Interviewer: The target is the UPF0434 protein YM304_28480 from Actinomycetota: MTLSADLLSILACPDDHGPLYYIESESVLYNPRLTRTYAVRDGIPVMLIDEATTVDAAEHDRLMQIVESDGIAPTFAD

The starting binder is a nanobody, numbered sequentially along its chain: QVQLVETGGGLVQPGGSLRLSCTASGFISSIGYVTWYRQAPGKQRELVAVIFLGSGAPNYTDSVRGRFTISRDNTKNMVYLQMNSLKPEDTAVYYCNVDDDDSWGQGTQVTVSS

Folding the sequences together gives this model.
């Protein structure tokens, strides 16, 4: 199950309040500023700082490659 | 199966305030989310606000940001929509929903008229 476009359009990082990338193939909402993933489980975003995963530089590069290759837009424009 | 009951609607003057309540009968995941939608006559249902139940983080559409506040009571399985500075264009039936499920309550009518 995928997140609706309406909900995606207002999703913000619970920490810095900025936009996220929904990387559906990885089932995560990604914050490239804090290098932090929030899981999406059965269409439900887990918007909990305590359960988020901070990734290293190699994983950041991998995730941003997917964003670029799949043409993923941020949830909203800054 | 979660049943939702919206209450708190009414008739108010422009600039007035109302607080809507969304009461769920059933289990709500601590990691899920509650949304408020509204539907004015002849229009499509539109998203108003969201609150994530785990973090308590809210967000809003631009048309209500700064005027509406979504919140929850962790102990009562309730979510609220505080609506301030109401305008005639806020007139609609308001619905809450859990995890964007296909099940909808009856809604609560909000009418803003002078």
């Amino acid at each position: 199950m995928t997140l609706s476009a309406d909900l995606l359009s207002i999703l913000a990082c619970p920490d810095d309040h900025g936009p996220l990338y929904y990387i559906e193939s990885e089932s995560v909402l990604y914050n490239p500023r804090l290098t932090r993933t929030y899981a999406v489980r059965d269409g439900i975003p887990v918007m909990l700082i305590d359960e988020a995963t901070t990734v290293d530089a190699a994983e950041h590069d991998r995730l941003m490659q997917i964003v670029e290759s799949d043409g993923i837009a941020p949830t909203f424009a800054d | 199966q979660v049943q939702l009951v919206e209450t708190g609607g009414g008739l108010v003057q422009p600039g007035g305030s109302l607080r809507l309540s969304c009461t769920a009968s059933g289990f709500i995941s601590s990691i899920g989310y509650v949304t408020w939608y509204r539907q004015a006559p002849g229009k499509q249902r539109e998203l108003v606000a969201v609150i994530f139940l785990g973090s308590g983080a809210p967000n809003y559409t631009d048309s209500v940001r700064g005027r509406f506040t979504i919140s929850r009571d962790n102990t009562k399985n309730m979510v609220y929509l505080q609506m301030n500075s109401l305008k005639p264009e806020d007139t609609a039936v308001y619905y809450c929903n859990v995890d964007d499920d296909d099940s909808w309550g009856q809604g609560t009518q909000v009418t803003v008229s002078s």

Where do they meet?

Designer: On a largely hydrophobic patch. The binder's Tyr33 in CDR1, framework Leu47 and Val50 in CDR2 cover the target's helix around Leu7 and Ile10. Its Phe52, also in CDR2, lies against the target's loop residues Leu11, Pro45 and Met47. All structures and binding changes here are computed predictions, not observations.

Interviewer: After P58A and D100E, does the binder bind more or less avidly?

Designer: Apparently neither; predicted binding is about unchanged, so we keep the starting design. Position 58 in CDR2 makes no lasting contact either way. In CDR3, Glu100 only grazes the target's Ser4 and Leu7, as aspartate does.

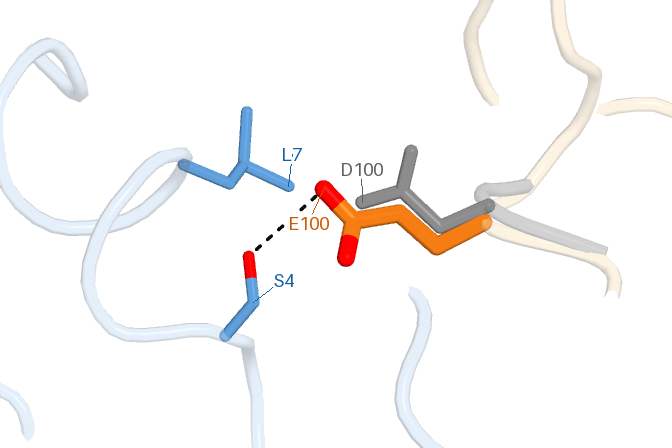
D100E near the target's Ser4 and Leu7, with the old side chain gray, the new one orange and target residues blue. Dashes in these pictures mark polar contacts in a single prediction; the text follows the consensus of the predictions, so the two can differ.

Interviewer: Does the N59Y, D99E variant hold on as well as the starting design?

Designer: No, it is predicted to hold less well. The binder's Asn59 rests on the target's Ile10 and hydrogen-bonds to its backbone, while Asp99 lies against the target's Ile44. The variant has no reliable placement, so the cause is unclear.

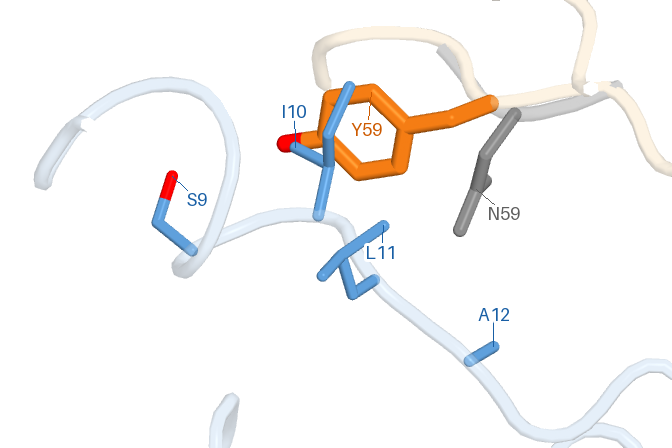
N59Y overlaid on the earlier pose, near the target's Ile10, Leu11 and Ala12.

Interviewer: Would A57V with N59Y make the binder better?

Designer: Probably not; the prediction is worse. The binder's Ala57 only brushes the target's Pro14, and the variant's position is too uncertain to show what valine or tyrosine does.

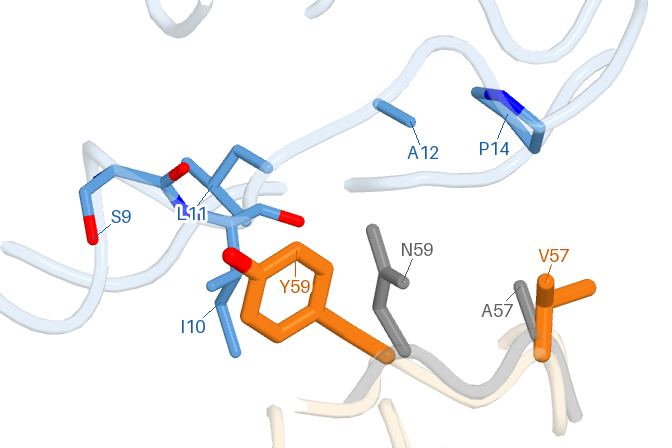
N59Y and A57V overlaid on the earlier pose, near the target's Ile10 and Pro14.

Interviewer: After N59Y and D100E, is binding more or less avid?

Designer: Less avid, the prediction suggests, again without a dependable pose. N59Y is common to these setbacks, so losing asparagine's hydrogen bond may be costly in this design. The start remains the best design so far.

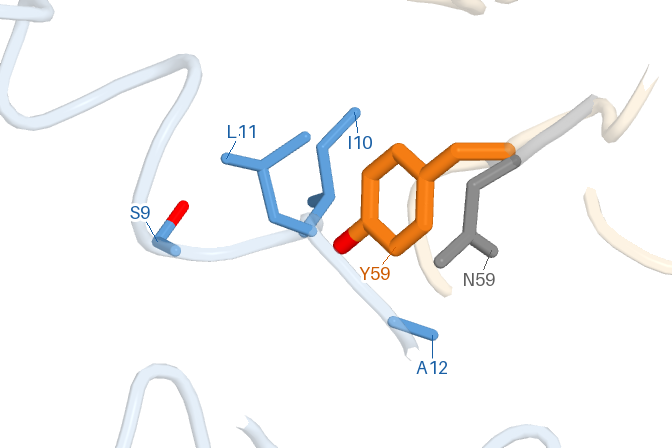
N59Y overlaid on the earlier pose, beside the target's Ser9 through Ala12.

Interviewer: Does the G54R, A57V variant hold on as well?

Designer: Yes, and it is predicted to hold even better, so both CDR2 changes carry forward. Gly54 hardly reaches the target's Leu48. Arginine lies against it and forms a salt bridge with the target's Glu51, despite the like charge of Arg41 nearby. Val57 meets the target's Pro14 and Met47, and the binder's Ser55 settles against Met47 and Leu48, though its Asp99 loses packing on Ile44. Added nonpolar contact and charge pairing could both contribute.

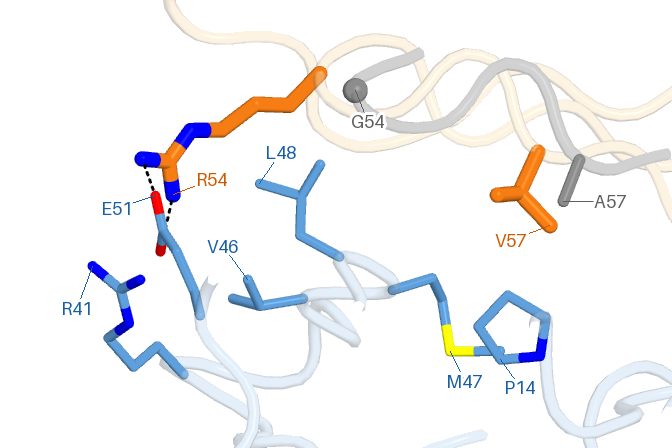
G54R and A57V with the target's Pro14, Arg41, Met47, Leu48 and Glu51.

Interviewer: Would adding G32K and N59W improve it?

Designer: Probably not; predicted binding is far worse, with no trustworthy pose. The binder's Gly32 skims the target's Ile44, and Asn59 now rests on Ile10 and Leu11. Either larger side chain might crowd the interface.

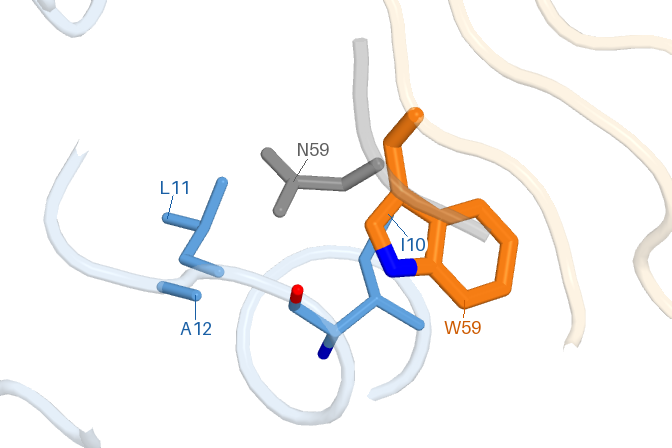
N59W beside the target's Ile10, Leu11 and Ala12.

Interviewer: After Y33F and R54N, does it bind more or less avidly?

Designer: Less avidly, by the prediction. Phe33 keeps tyrosine's contacts with the target's Leu7 and Ile44. Asn54 gives up Leu48 and the Glu51 salt bridge, and merely brushes Ile44 through Val46. That loss seems the likelier cause, though the changes come together.

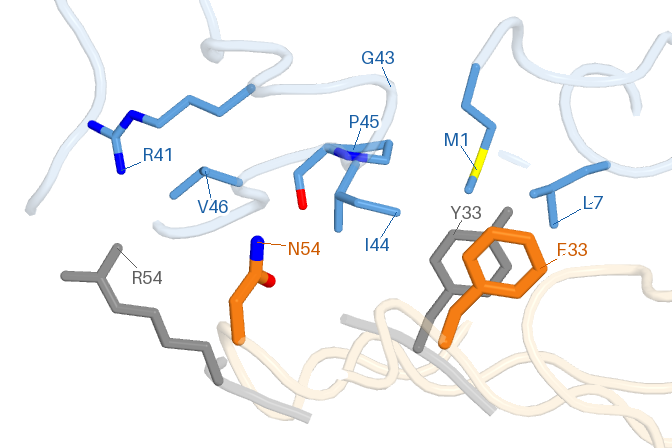
Y33F and R54N with the target's Leu7, Arg41, Ile44, Pro45 and Val46.

Interviewer: With Arg54 and Val57 in place, does the N59Y, D99E variant hold on as well?

Designer: Yes, and even better in the prediction, making it the best design so far. Tyr59 extends asparagine's contacts with the target's Ile10 and Leu11 to Ala12 and Met47, and hydrogen-bonds to the Ala12 backbone. The longer Glu99 restores packing on Ile44, although the binder's Val50, Ser55 and Val57 lose some contact. This same pair fares worse on the starting design, so perhaps the altered CDR2 helps seat the ring.

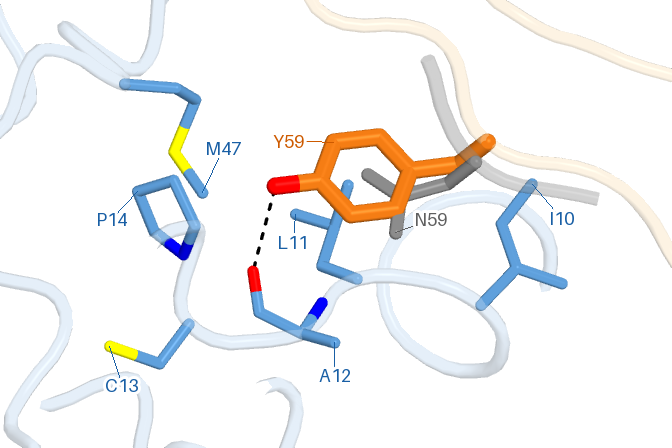
N59Y with the target's Ile10, Leu11, Ala12 and Met47.

Interviewer: Would Y33N and S55A make it better?

Designer: Probably not; the computed result is far worse, and the pose is uncertain. The binder's Tyr33 covers the target's Leu7 and Ile44, while Ser55 touches Leu48. Small, polar asparagine plausibly covers those hydrophobic residues poorly, but losing serine's hydroxyl may also matter.

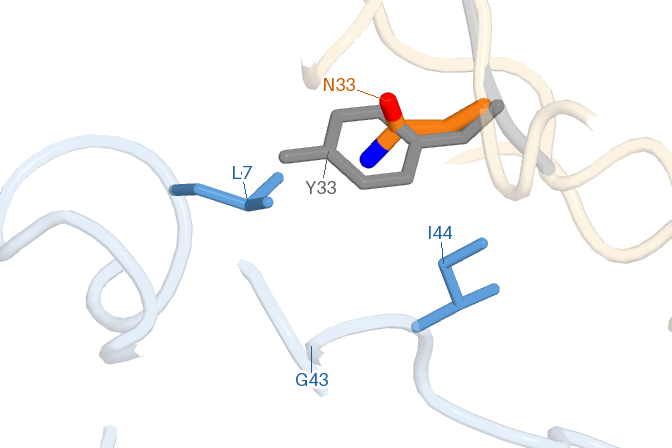
Y33N overlaid on the earlier pose, near the target's Leu7, Gly43 and Ile44.

Interviewer: After F52N and D100N, is binding more or less avid?

Designer: Far less avid, the prediction says, with no convincing placement. The changes remove the binder's ring from the target's Leu11, Pro45 and Met47, and neutralize Asp100, which by now hydrogen-bonds to the target's Ser4. A polar amide seems a poor substitute for that ring.

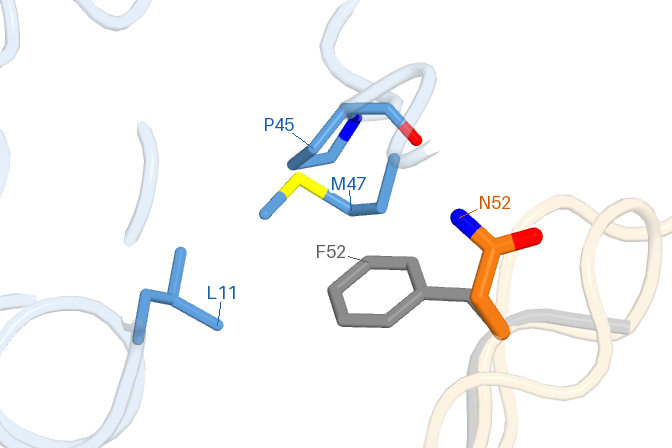
F52N overlaid on the earlier pose, near the target's Leu11, Pro45 and Met47.

Interviewer: Does the F52V, Y59R variant hold on as well?

Designer: No, it is predicted to hold far less well and finds no reliable pose. Both rings that meet the target's Leu11 and Met47 are gone. Valine may be too short, and arginine brings charge to a nonpolar surface.

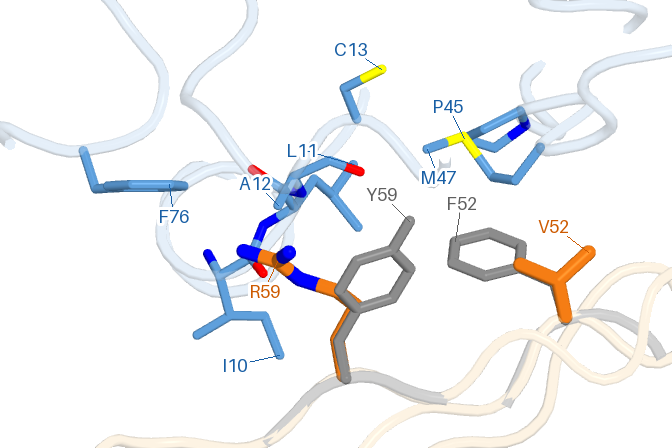
Y59R and F52V overlaid on the earlier pose, near the target's Ile10, Leu11, Pro45 and Met47.

Interviewer: Would S55G and E99R improve the binder?

Designer: Probably not; it looks far worse in the prediction. Gly55 loses serine's close contact with the target's Leu48. Arg99 keeps Ile44, reaches Met1 and hydrogen-bonds to the Asp42 backbone, but the whole binder shifts. Its Leu47, Val50 and Phe52 lose the target's Asp6, Leu7 and Pro45, respectively. Contacts gained elsewhere apparently don't compensate.

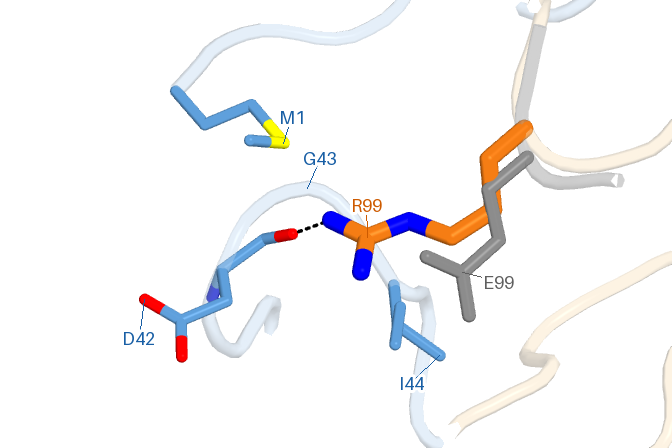
E99R with the target's Met1, Asp42, Gly43 and Ile44.

Interviewer: After P58A and D100E on the best design so far, does it bind more or less avidly?

Designer: More avidly, the prediction indicates, so both changes stay. Aspartate already hydrogen-bonds to the target's Ser4. The longer Glu100 also bonds to its backbone and nestles against Ser4 and Leu7, while the binder's Tyr33 regains Pro45. Ala58 makes no steady contact, but could affect the loop's shape. This pair is neutral in the first step, so its value seems to depend on the intervening changes.

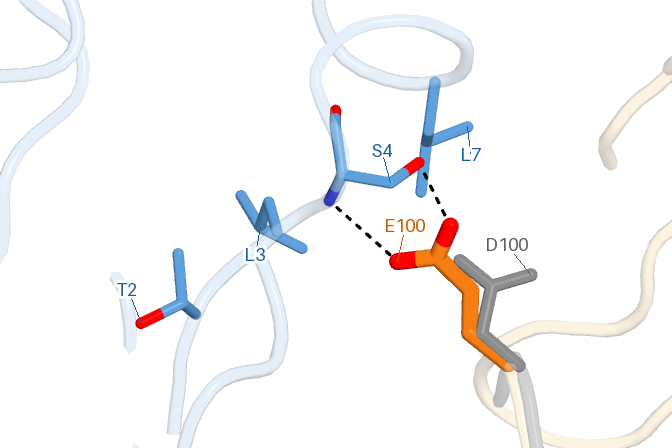
D100E with the target's Thr2, Leu3, Ser4 and Leu7.

Interviewer: Does the Y33D, R54T variant hold on as well?

Designer: No, its predicted hold is far weaker, with no dependable pose. Aspartate replaces the binder's ring over the target's Leu7, Ile44 and Pro45 with a charge, and threonine cannot make arginine's salt bridge to Glu51. Either could be costly.

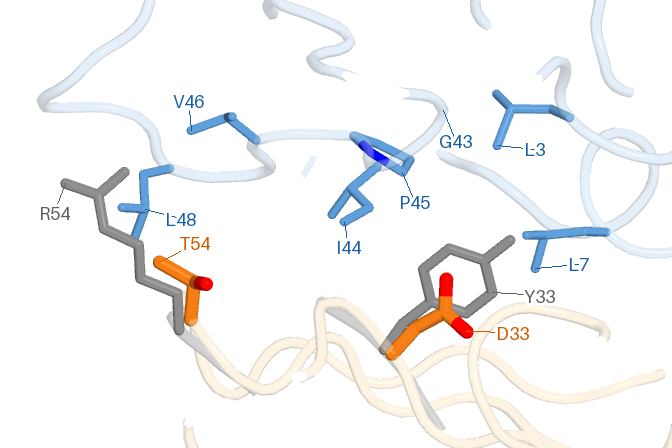
Y33D and R54T with the target's Leu7, Ile44, Pro45 and Leu48.

Interviewer: Would F52V and Y59M make it better?

Designer: Probably not; predicted binding is far worse. Val52 loses the target's Leu11 and scarcely reaches Pro45 and Met47. Met59 touches the same residues as tyrosine but lacks the Ala12 hydrogen bond, and the binder's Glu100 loses its bond to the Ser4 backbone. Being hydrophobic seems insufficient without the right size and hydrogen bonding.

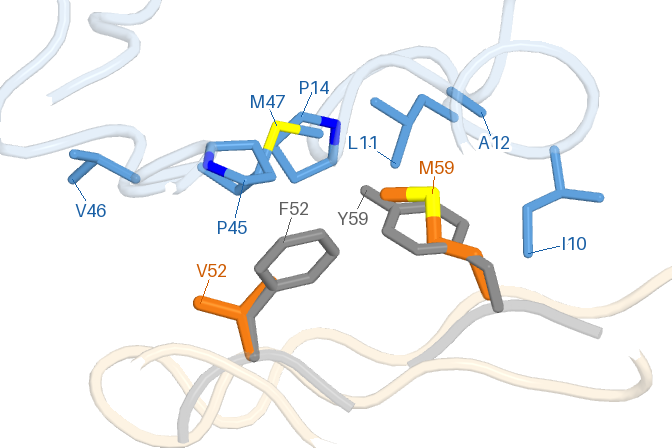
Y59M and F52V with the target's Ile10, Leu11, Ala12, Pro45 and Met47.

Interviewer: After F52W and R54M, is binding more or less avid?

Designer: Far less avid, as modelled. Trp52 keeps phenylalanine's contacts and adds a hydrogen bond to the target's Pro45 backbone. Met54 keeps Leu48 but loses the Glu51 salt bridge. That suggests the charge matters, though tryptophan's bulk may also carry a cost.

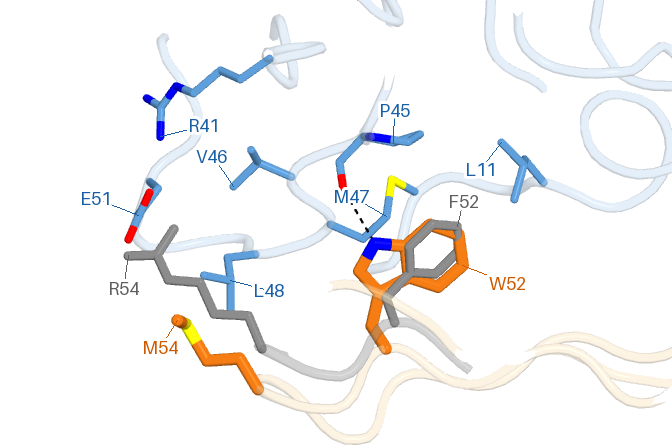
F52W and R54M with the target's Leu11, Pro45, Met47, Leu48 and Glu51.

Interviewer: Which design comes out best overall?

Designer: The one carrying G54R, A57V, P58A, N59Y, D99E and D100E, predicted to be far better than the start, with a confidently modelled interface: QVQLVETGGGLVQPGGSLRLSCTASGFISSIGYVTWYRQAPGKQRELVAVIFLRSGVAYYTDSVRGRFTISRDNTKNMVYLQMNSLKPEDTAVYYCNVEEDDSWGQGTQVTVSS

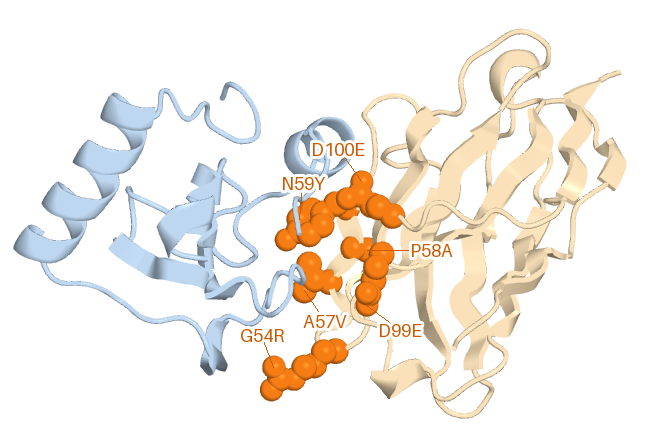
The whole final complex, with the target pale blue, the binder pale orange and side chains that differ from the start as orange spheres.

Interviewer: What does this target want from a binder?

Designer: The predictions favor aromatic cover for its hydrophobic patch: the binder's Tyr33 over the target's Leu7, Ile44 and Pro45, and Phe52 over Leu11, Pro45 and Met47. The binder's Leu47 and Val50 add nonpolar contact along the helix.

Around that core, they favor side chains that both pack and make polar bonds. The binder's Arg54 pairs with the target's Glu51, Ser55 bonds to the Met47 backbone, Tyr59 to the Ala12 backbone and Glu100 to Ser4, while Glu99 rests on Ile44. Tyr59 is favored only once Arg54 and Val57 are present.

They disfavor variants with small or polar replacements for the rings, without the positive charge at 54, or with the charge at 99 reversed. Since every change is paired with another, these preferences at single positions remain inferences.